Nanobody design against bacterial ferrous iron transport protein A

Target sequence (possibly one domain of the protein): MTLNELKAGQSCKINAVNGSGALRDRLLDMGLTPGTKVALRKIAPMGDPIQVTLRGYELTLRVDDAKSIEIEKEA

Starting nanobody, numbered sequentially along the chain: DVQLVESGGGLVHPGGSLRLSCAASGRTISDLAMGWFRQAPGKDREFVAAISWNGGFTYYADSVQGRFTISRDNDKNSVYLQMNSLKPEDTAVYYCAAEPFLFLPDRPRFYDYWGRGTQVTVSS

Structure prediction before any mutation:
């Protein structure tokens, strides 16, 4: 499943970051790397963007970009 | 490939208000997250406020929460900071900044584009 499919209050572990170019590089630089634990905190009222937490900070990303991040859902 | 120019700074008495503007040129800001940072003399640059692409999320430093309001007008290619109930501690140079790709609101190193700043002085 991909990060955009996570619901608010749920957590996951990243399996892979797909795609290429500057967006992928920025995702990896910000710590969205395989094995990283991520929690979905909020979804904006229009369903986009989404706010996650990882490594002690908050990251907001677009739903389209979250589709490139493969995850394993956690309890 | 975007140029940011702040305006609206000045001298104001404690308790007063100012509205800062940040005008962008070179590209539209519709796909940029936008932020305001400030730096007082002898201090590190600190986060003030930030806003996502379409305004779906806004973020504020604890020290300004409830007093400052960030907004954006993508039609005018501009971002604003309404500053109310100003205190001497708010005295600083205020910088407009933009973050492409992703949005990490309070980390200045992830903002690729910066304005030159506008001075705000809150003094009796």
């Amino acid at each position: 499943m991909t990060l955009n499919e996570l619901k608010a209050g749920q957590s996951c572990k990243i399996n892979a970051v797909n795609g290429s170019g500057a967006l992928r590089d920025r995702l990896l630089d910000m710590g969205l790397t395989p094995g990283t634990k991520v929690a979905l905190r909020k979804i904006a009222p229009m369903g986009d963007p989404i706010q996650v937490t990882l490594r002690g900070y908050e990251l907001t990303l677009r739903v389209d970009d979250a589709k490139s991040i493969e995850i394993e859902k956690e309890a | 490939d975007v140029q940011l120019v702040e305006s609206g700074g000045g001298l104001v008495h404690p308790g007063g208000s100012l509205r800062l503007s940040c005008a962008a040129s070179g590209r539209t800001i519709s796909d940029l997250a936008m932020g305001w940072f400030r730096q007082a003399p002898g201090k590190d640059r600190e986060f003030v406020a930030a806003i996502s692409w379409n305004g779906g999320f806004t973020y504020y430093a604890d020290s300004v929460q409830g007093r400052f309001t960030i907004s954006r007008d993508n039609d005018k290619n501009s971002v604003y900071l309404q500053m109310n109930s100003l205190k001497p501690e708010d005295t600083a140079v205020y910088y407009c900044a933009a973050e492409p790709f992703l949005f990490l609101p309070d980390r200045p190193r992830f903002y690729d584009y910066w304005g030159r700043g506008t001075q705000v002085t809150v003094s009796s």

Nothing here is measured experimentally; all structures and binding effects are computational predictions.

1. The first candidate carries S52R and Y59D in CDR2. Ser52 grazes target Pro49, and Tyr59 hydrogen-bonds to target Gln51 and Thr60. Predicted affinity falls, and no reliable pose emerges. Arginine may crowd the site, or aspartate may be too short to replace tyrosine's bonds. The starting design remains the parent sequence.

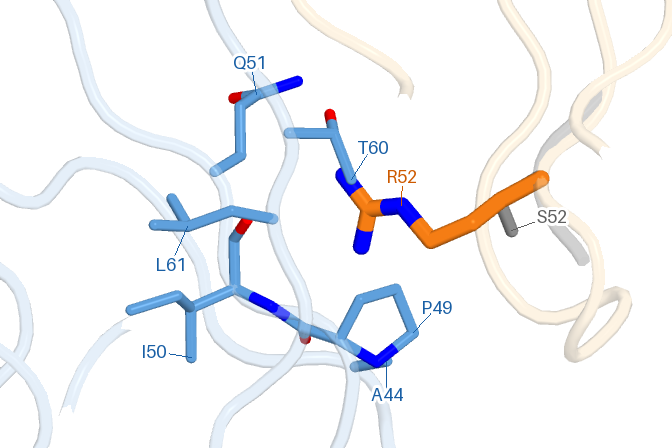
S52R overlaid on the parent pose near target Pro49, Gln51 and Thr60, with the old side chain gray, the new one orange and target residues blue. Only one of the repeated predictions is pictured each time, with dashes for its possible hydrogen bonds; some don't hold up in repeat predictions, and the text doesn't count them.

2. Y59W replaces the same tyrosine, while F103Y alters a CDR3 residue that packs against target Thr60 and shares a backbone hydrogen bond with it. Predicted affinity is essentially unchanged, so the parent sequence stays. Trp59 only packs against target Thr60; Tyr103 keeps the backbone bond and reaches target Arg26, Met30 and Leu61. New packing may offset lost hydrogen bonds.

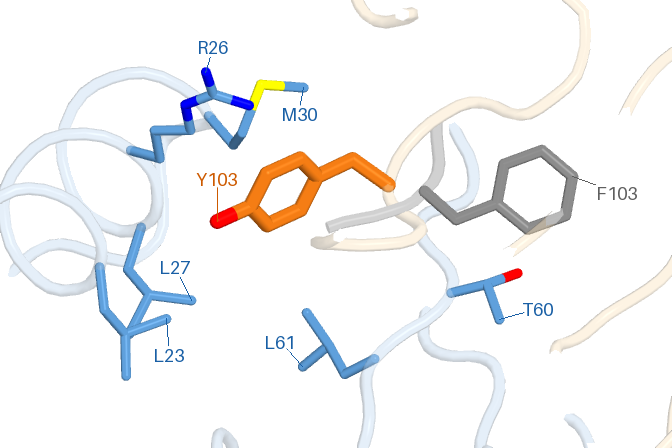
F103Y with target Arg26, Met30, Thr60 and Leu61.

3. Next come L104K and R107Y. Leu104 lies against target Met30, Tyr57 and Leu59, and Arg107 brushes target Tyr57. Predicted affinity holds level, and neither mutation is kept. Lys104 barely reaches the target and Tyr107 makes no lasting contact, suggesting that leucine's packing is dispensable in this pose.

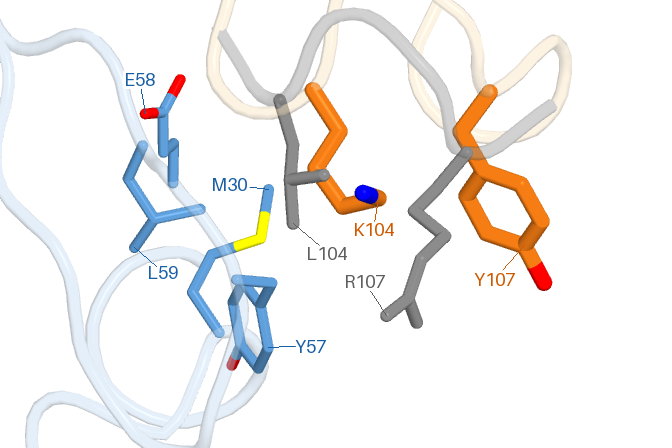
L104K and R107Y with target Met30, Tyr57 and Leu59.

4. This candidate pairs F57N with F110W. Phe57 covers target Lys42 to Ala44, Pro49 to Gln51, and Thr60. Phe110 rests on target Met30 and bonds through its backbone to target Arg26. Predicted affinity falls, the placement is uncertain, and the pair is dropped. Small, polar asparagine probably cannot cover that broad patch, though tryptophan's bulk could also contribute.

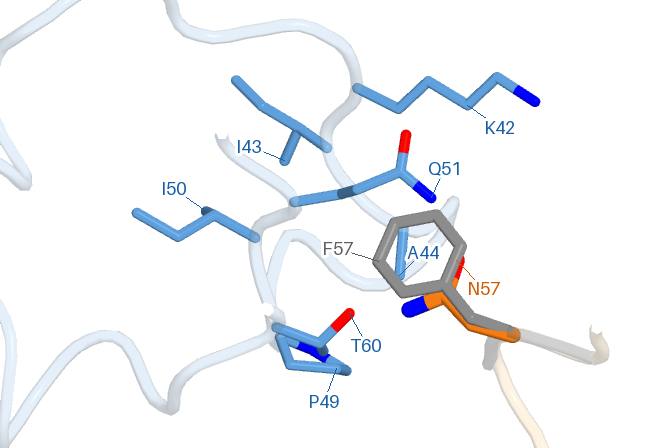
F57N overlaid on the parent pose near target Lys42, Pro49 and Gln51.

5. F103Y returns, now with Y59I; both original residues engage target Thr60, and Tyr59 also bonds to target Gln51. Predicted affinity falls without a dependable pose, and the parent sequence stands. Since Tyr103 is tolerated alongside Trp59, isoleucine is the likelier cause, perhaps because it offers neither a ring nor a hydrogen-bonding group.

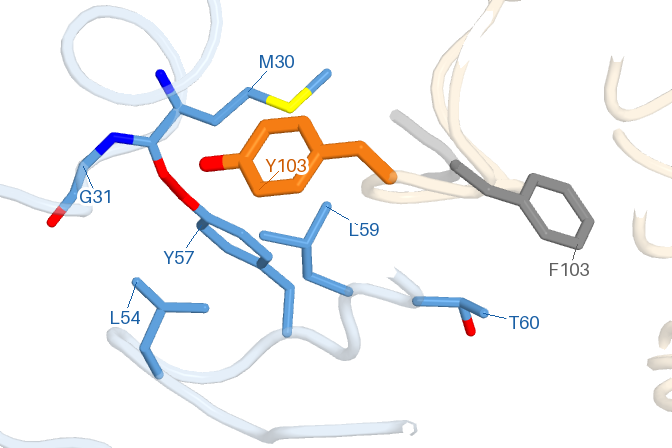
F103Y overlaid on the parent pose near target Met30, Leu59 and Thr60.

6. E99G and L102G remove CDR3 side chains. Glu99 skims target Arg26 and Met30, while Leu102 packs against both and against target Leu27. Predicted affinity hardly moves, and the candidate is set aside. The glycines make only faint contacts, and Phe110 gains target Asp29. The contacts do not explain why losing leucine costs so little.

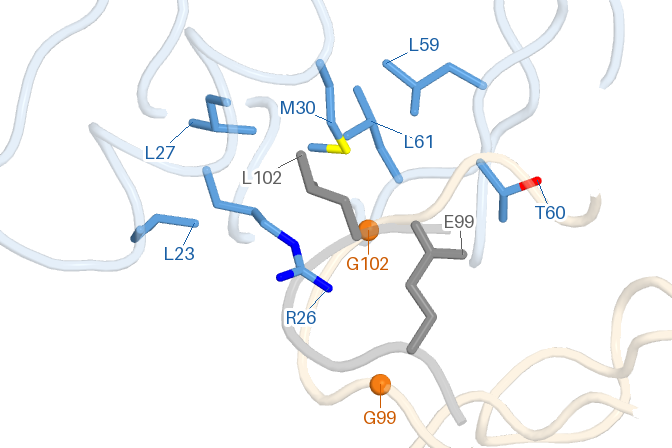
E99G and L102G with target Arg26, Leu27 and Met30.

7. N54P changes a CDR2 residue lightly touching target Met46, Asp48 and Pro49, and L104N replaces the leucine on target Met30, Tyr57 and Leu59. With predicted affinity about the same, the parent sequence is retained. Pro54 remains peripheral, and Asn104 hydrogen-bonds to the backbone of target Glu58. Leu102 gains packing while Phe57 loses some, so the changes may cancel.

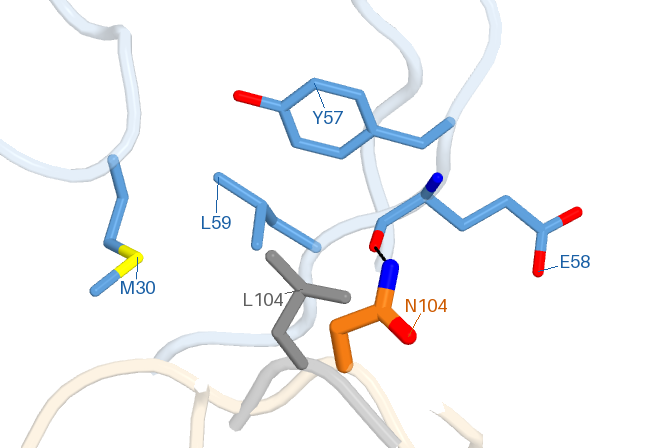
L104N with target Met30, Tyr57, Glu58 and Leu59.

8. F101V accompanies R107T. Phe101 sits on target Ala22, Leu23 and Arg26, with a backbone bond to target Arg62; Arg107 only grazes target Tyr57. Predicted affinity falls, no convincing pose appears, and both are discarded. Valine is the stronger suspect, being probably too short to cover the helix face as the ring does.

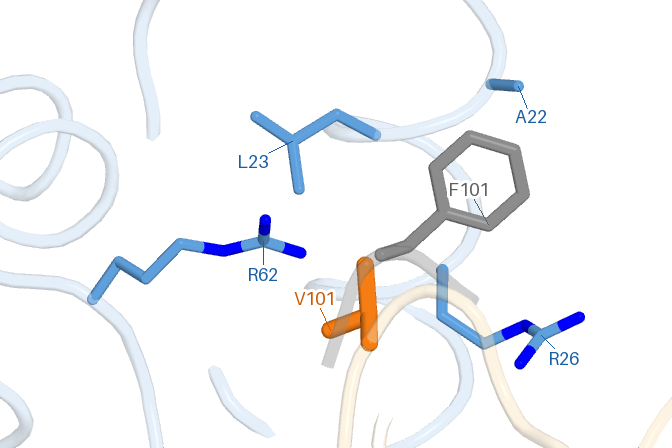
F101V overlaid on the parent pose near target Ala22, Leu23, Arg26 and Arg62.

9. In G56N and L102Y, both side chains grow. Gly56 lies close to target Ala44 and Pro45, and Leu102 contacts target Arg26, Leu27 and Met30. The parent sequence stays, as predicted affinity falls and the pose is unresolved. Tyrosine may be too large for leucine's space, although asparagine's effect cannot be separated.

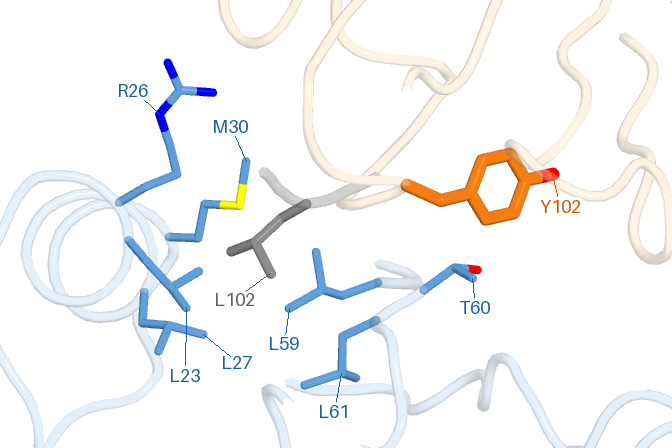
L102Y overlaid on the parent pose near target Arg26, Leu27 and Met30.

10. G56E changes that same glycine, and P105T replaces a CDR3 proline with no persistent target contact. Predicted affinity rises, making this the new parent sequence. Glu56 packs against target Met46, and Thr105 brushes target Tyr57 to Leu59. Leu102 now meets target Arg62 and Phe103 reaches target Leu23, although Tyr59 loses its bond to target Gln51. Removing proline may let CDR3 resettle, but either mutation could carry the gain.

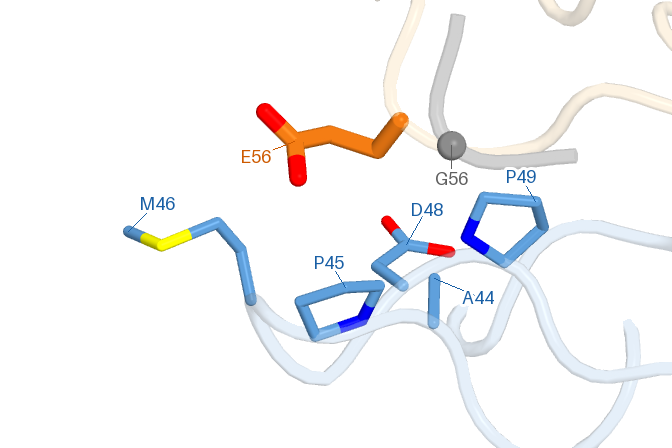
G56E with target Ala44, Pro45 and Met46.

11. F57Q and E99Q both introduce glutamine. In this parent sequence, Phe57 contacts target Lys42, Pro49, Gln51 and Thr60, and Glu99 forms a salt bridge with target Arg26. Predicted affinity falls sharply, with no trustworthy pose, and the pair is rejected. Losing nonpolar coverage, the charge pair, or both could account for it.

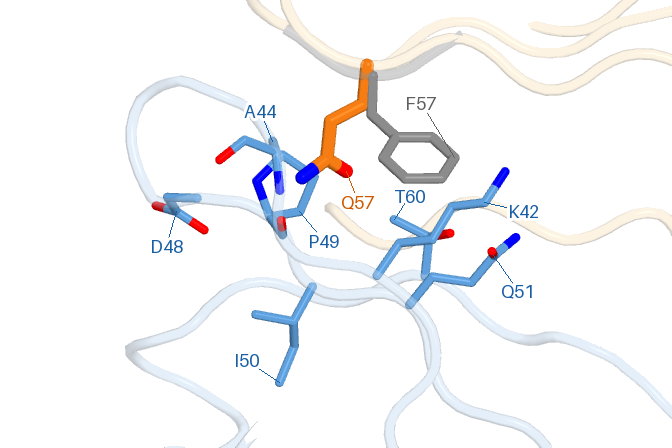
F57Q overlaid on the parent pose near target Lys42, Pro49, Gln51 and Thr60.

12. L102P is combined with F103I. Leu102 rests against target Arg62, and Phe103 spans target Leu23, Arg26, Leu27, Met30, Leu59 and Leu61. A large rise in predicted affinity makes this the parent sequence. Pro102 keeps the Arg62 contact, Ile103 settles on target Leu27, Met30 and Leu59, and Trp53 gains target Thr60 and Leu61. Proline may stiffen the loop while compact isoleucine fits the hydrophobic patch better.

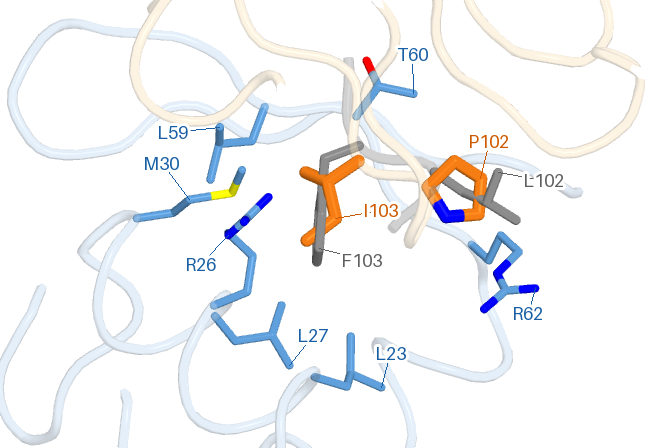
L102P and F103I with target Leu27, Met30, Leu59 and Arg62.

13. E56G and E99A remove acidic side chains: Glu56 touches target Ala44, and Glu99 pairs with target Arg26. Predicted affinity falls steeply, the pose becomes unreliable, and both glutamates stay. The lost salt bridge is a plausible cause, since Glu99 is replaceable in candidate 6, before it forms that bridge. The reversion at 56 may matter too.

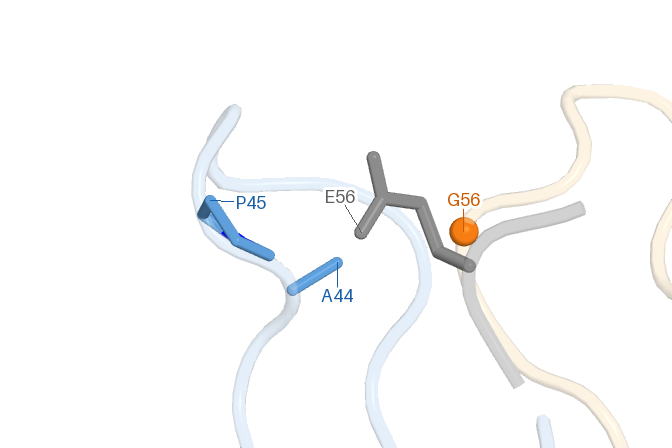
E56G with target Ala44 and Pro45.

14. The next mutations are P102I and L104F. Pro102 contacts target Arg62, and Leu104 now packs against target Thr60 and holds the backbone bond to it. Predicted affinity falls a long way, leaving no credible pose and no change of parent sequence. Losing proline's constraint or adding bulk at 104 might disturb that backbone pairing.

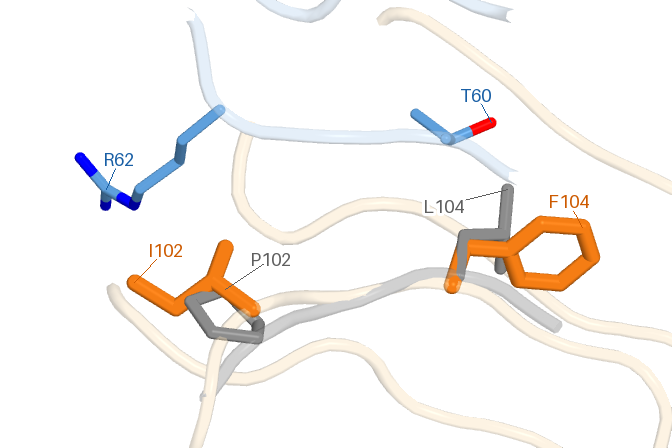
P102I and L104F with target Thr60 and Arg62.

15. F101W enlarges the ring on target Ala22, Leu23 and Arg26, while I103F restores phenylalanine against target Leu27, Met30 and Leu59. Here predicted affinity falls heavily and the binder cannot be placed reliably, so neither is adopted. The loop may lack room for larger residues along the target helix.

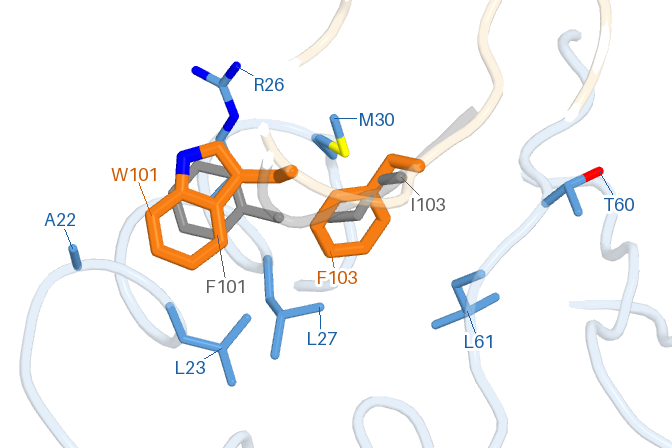
F101W and I103F with target Leu23, Arg26, Leu27 and Met30.

16. I103V shortens that isoleucine, and L104D puts a charge in place of the leucine on target Thr60. Predicted affinity falls far below that of the parent sequence, which is kept, and no pose is well supported. Valine may underfill the patch, or aspartate may be costly to bury. The earlier tolerance of polar residues at 104 belongs to a different loop arrangement.

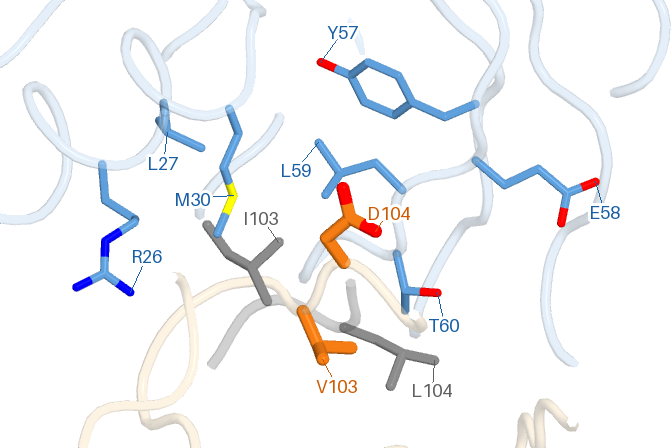
I103V and L104D with target Leu27, Met30, Leu59 and Thr60.

17. D106T and R107I remove neighboring CDR3 charges. Asp106 has no stable target contact, and Arg107 just reaches target Tyr57. Predicted affinity rises, and the candidate becomes the parent sequence. Thr106 still makes no steady contact, but Ile107 packs against target Tyr57. That nonpolar contact is a likely contributor, though an indirect effect of threonine remains possible.

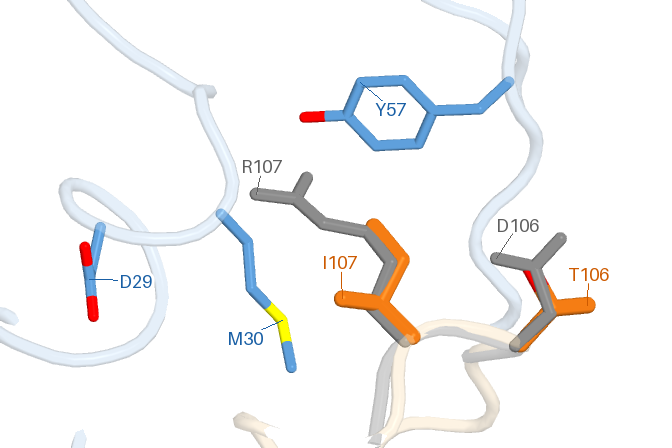
D106T and R107I with target Asp29, Met30 and Tyr57.

18. E56D shortens a glutamate now grazing target Ala44 and Pro45, and P102G removes the proline against target Arg62. Predicted affinity falls, and the pair is left behind. Asp56 packs against those same residues and binder Asp31 gains a salt bridge to target Arg62. However, Gly102 barely contacts the target, Phe101 loses its bond to Arg62, and Trp53 leaves target Thr60 and Leu61, consistent with a loosened loop.

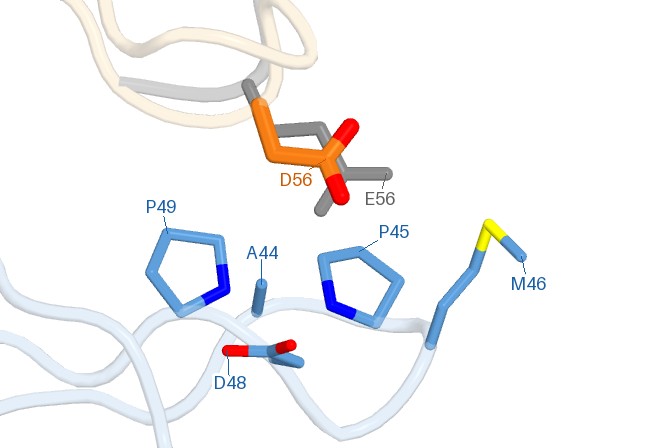
E56D with target Ala44, Pro45 and Met46.

19. N54Y changes the asparagine skimming target Asp48 and Pro49, and F57M replaces the ring on target Lys42, Ala44, Pro49, Gln51 and Thr60. Predicted affinity is comparable, so the parent sequence stands. Tyr54 finds no steady contact, while Met57 covers much the same patch, suggesting that nonpolar bulk suffices there. Elsewhere, Arg109 loses its salt bridge to target Asp29.

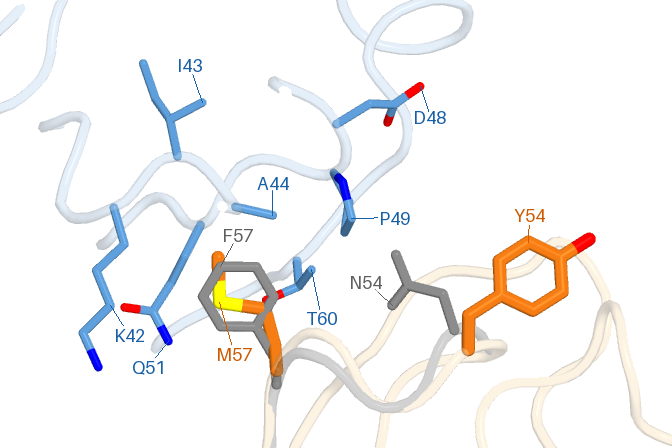
N54Y and F57M with target Lys42, Ala44, Pro49 and Gln51.

The best design is candidate 17, carrying G56E, L102P, F103I, P105T, D106T and R107I. Its modelled interface is confident, and its predicted affinity is far above the start.

Final sequence: DVQLVESGGGLVHPGGSLRLSCAASGRTISDLAMGWFRQAPGKDREFVAAISWNGEFTYYADSVQGRFTISRDNDKNSVYLQMNSLKPEDTAVYYCAAEPFPILTTIPRFYDYWGRGTQVTVSS

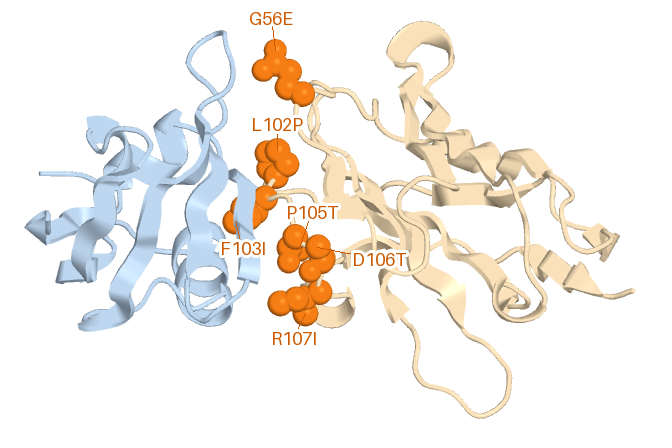
The final complex, with the target pale blue, the binder pale orange and side chains differing from the start as orange spheres.

The predictions favor a closely fitted, nonpolar CDR3: Phe101 on target Ala22, Leu23 and Arg26, rigid Pro102 against target Arg62, and Ile103 on target Leu27 and Met30. Leu104 supplies backbone pairing with target Thr60, Ile107 meets target Tyr57, and Thr105 and Phe110 contact target Met30. Complementary charges accompany this packing, with Glu99 and Asp112 engaging target Arg26, and Arg109 engaging target Asp29.

In CDR2, they favor Trp53 across target Pro49 and Thr60 to Arg62, a large nonpolar residue at 57, and an aromatic at 59, where tyrosine bonds to target Gln51 and Thr60. Binder position 54 appears permissive.

The models disfavor polar amides at binder position 57, nonaromatic replacements at 59 and resizing Phe101. Once CDR3 has resettled, they also disfavor neutralizing Glu99 or replacing Pro102, Ile103 or Leu104. Because all mutations come in pairs, these individual preferences remain inferences.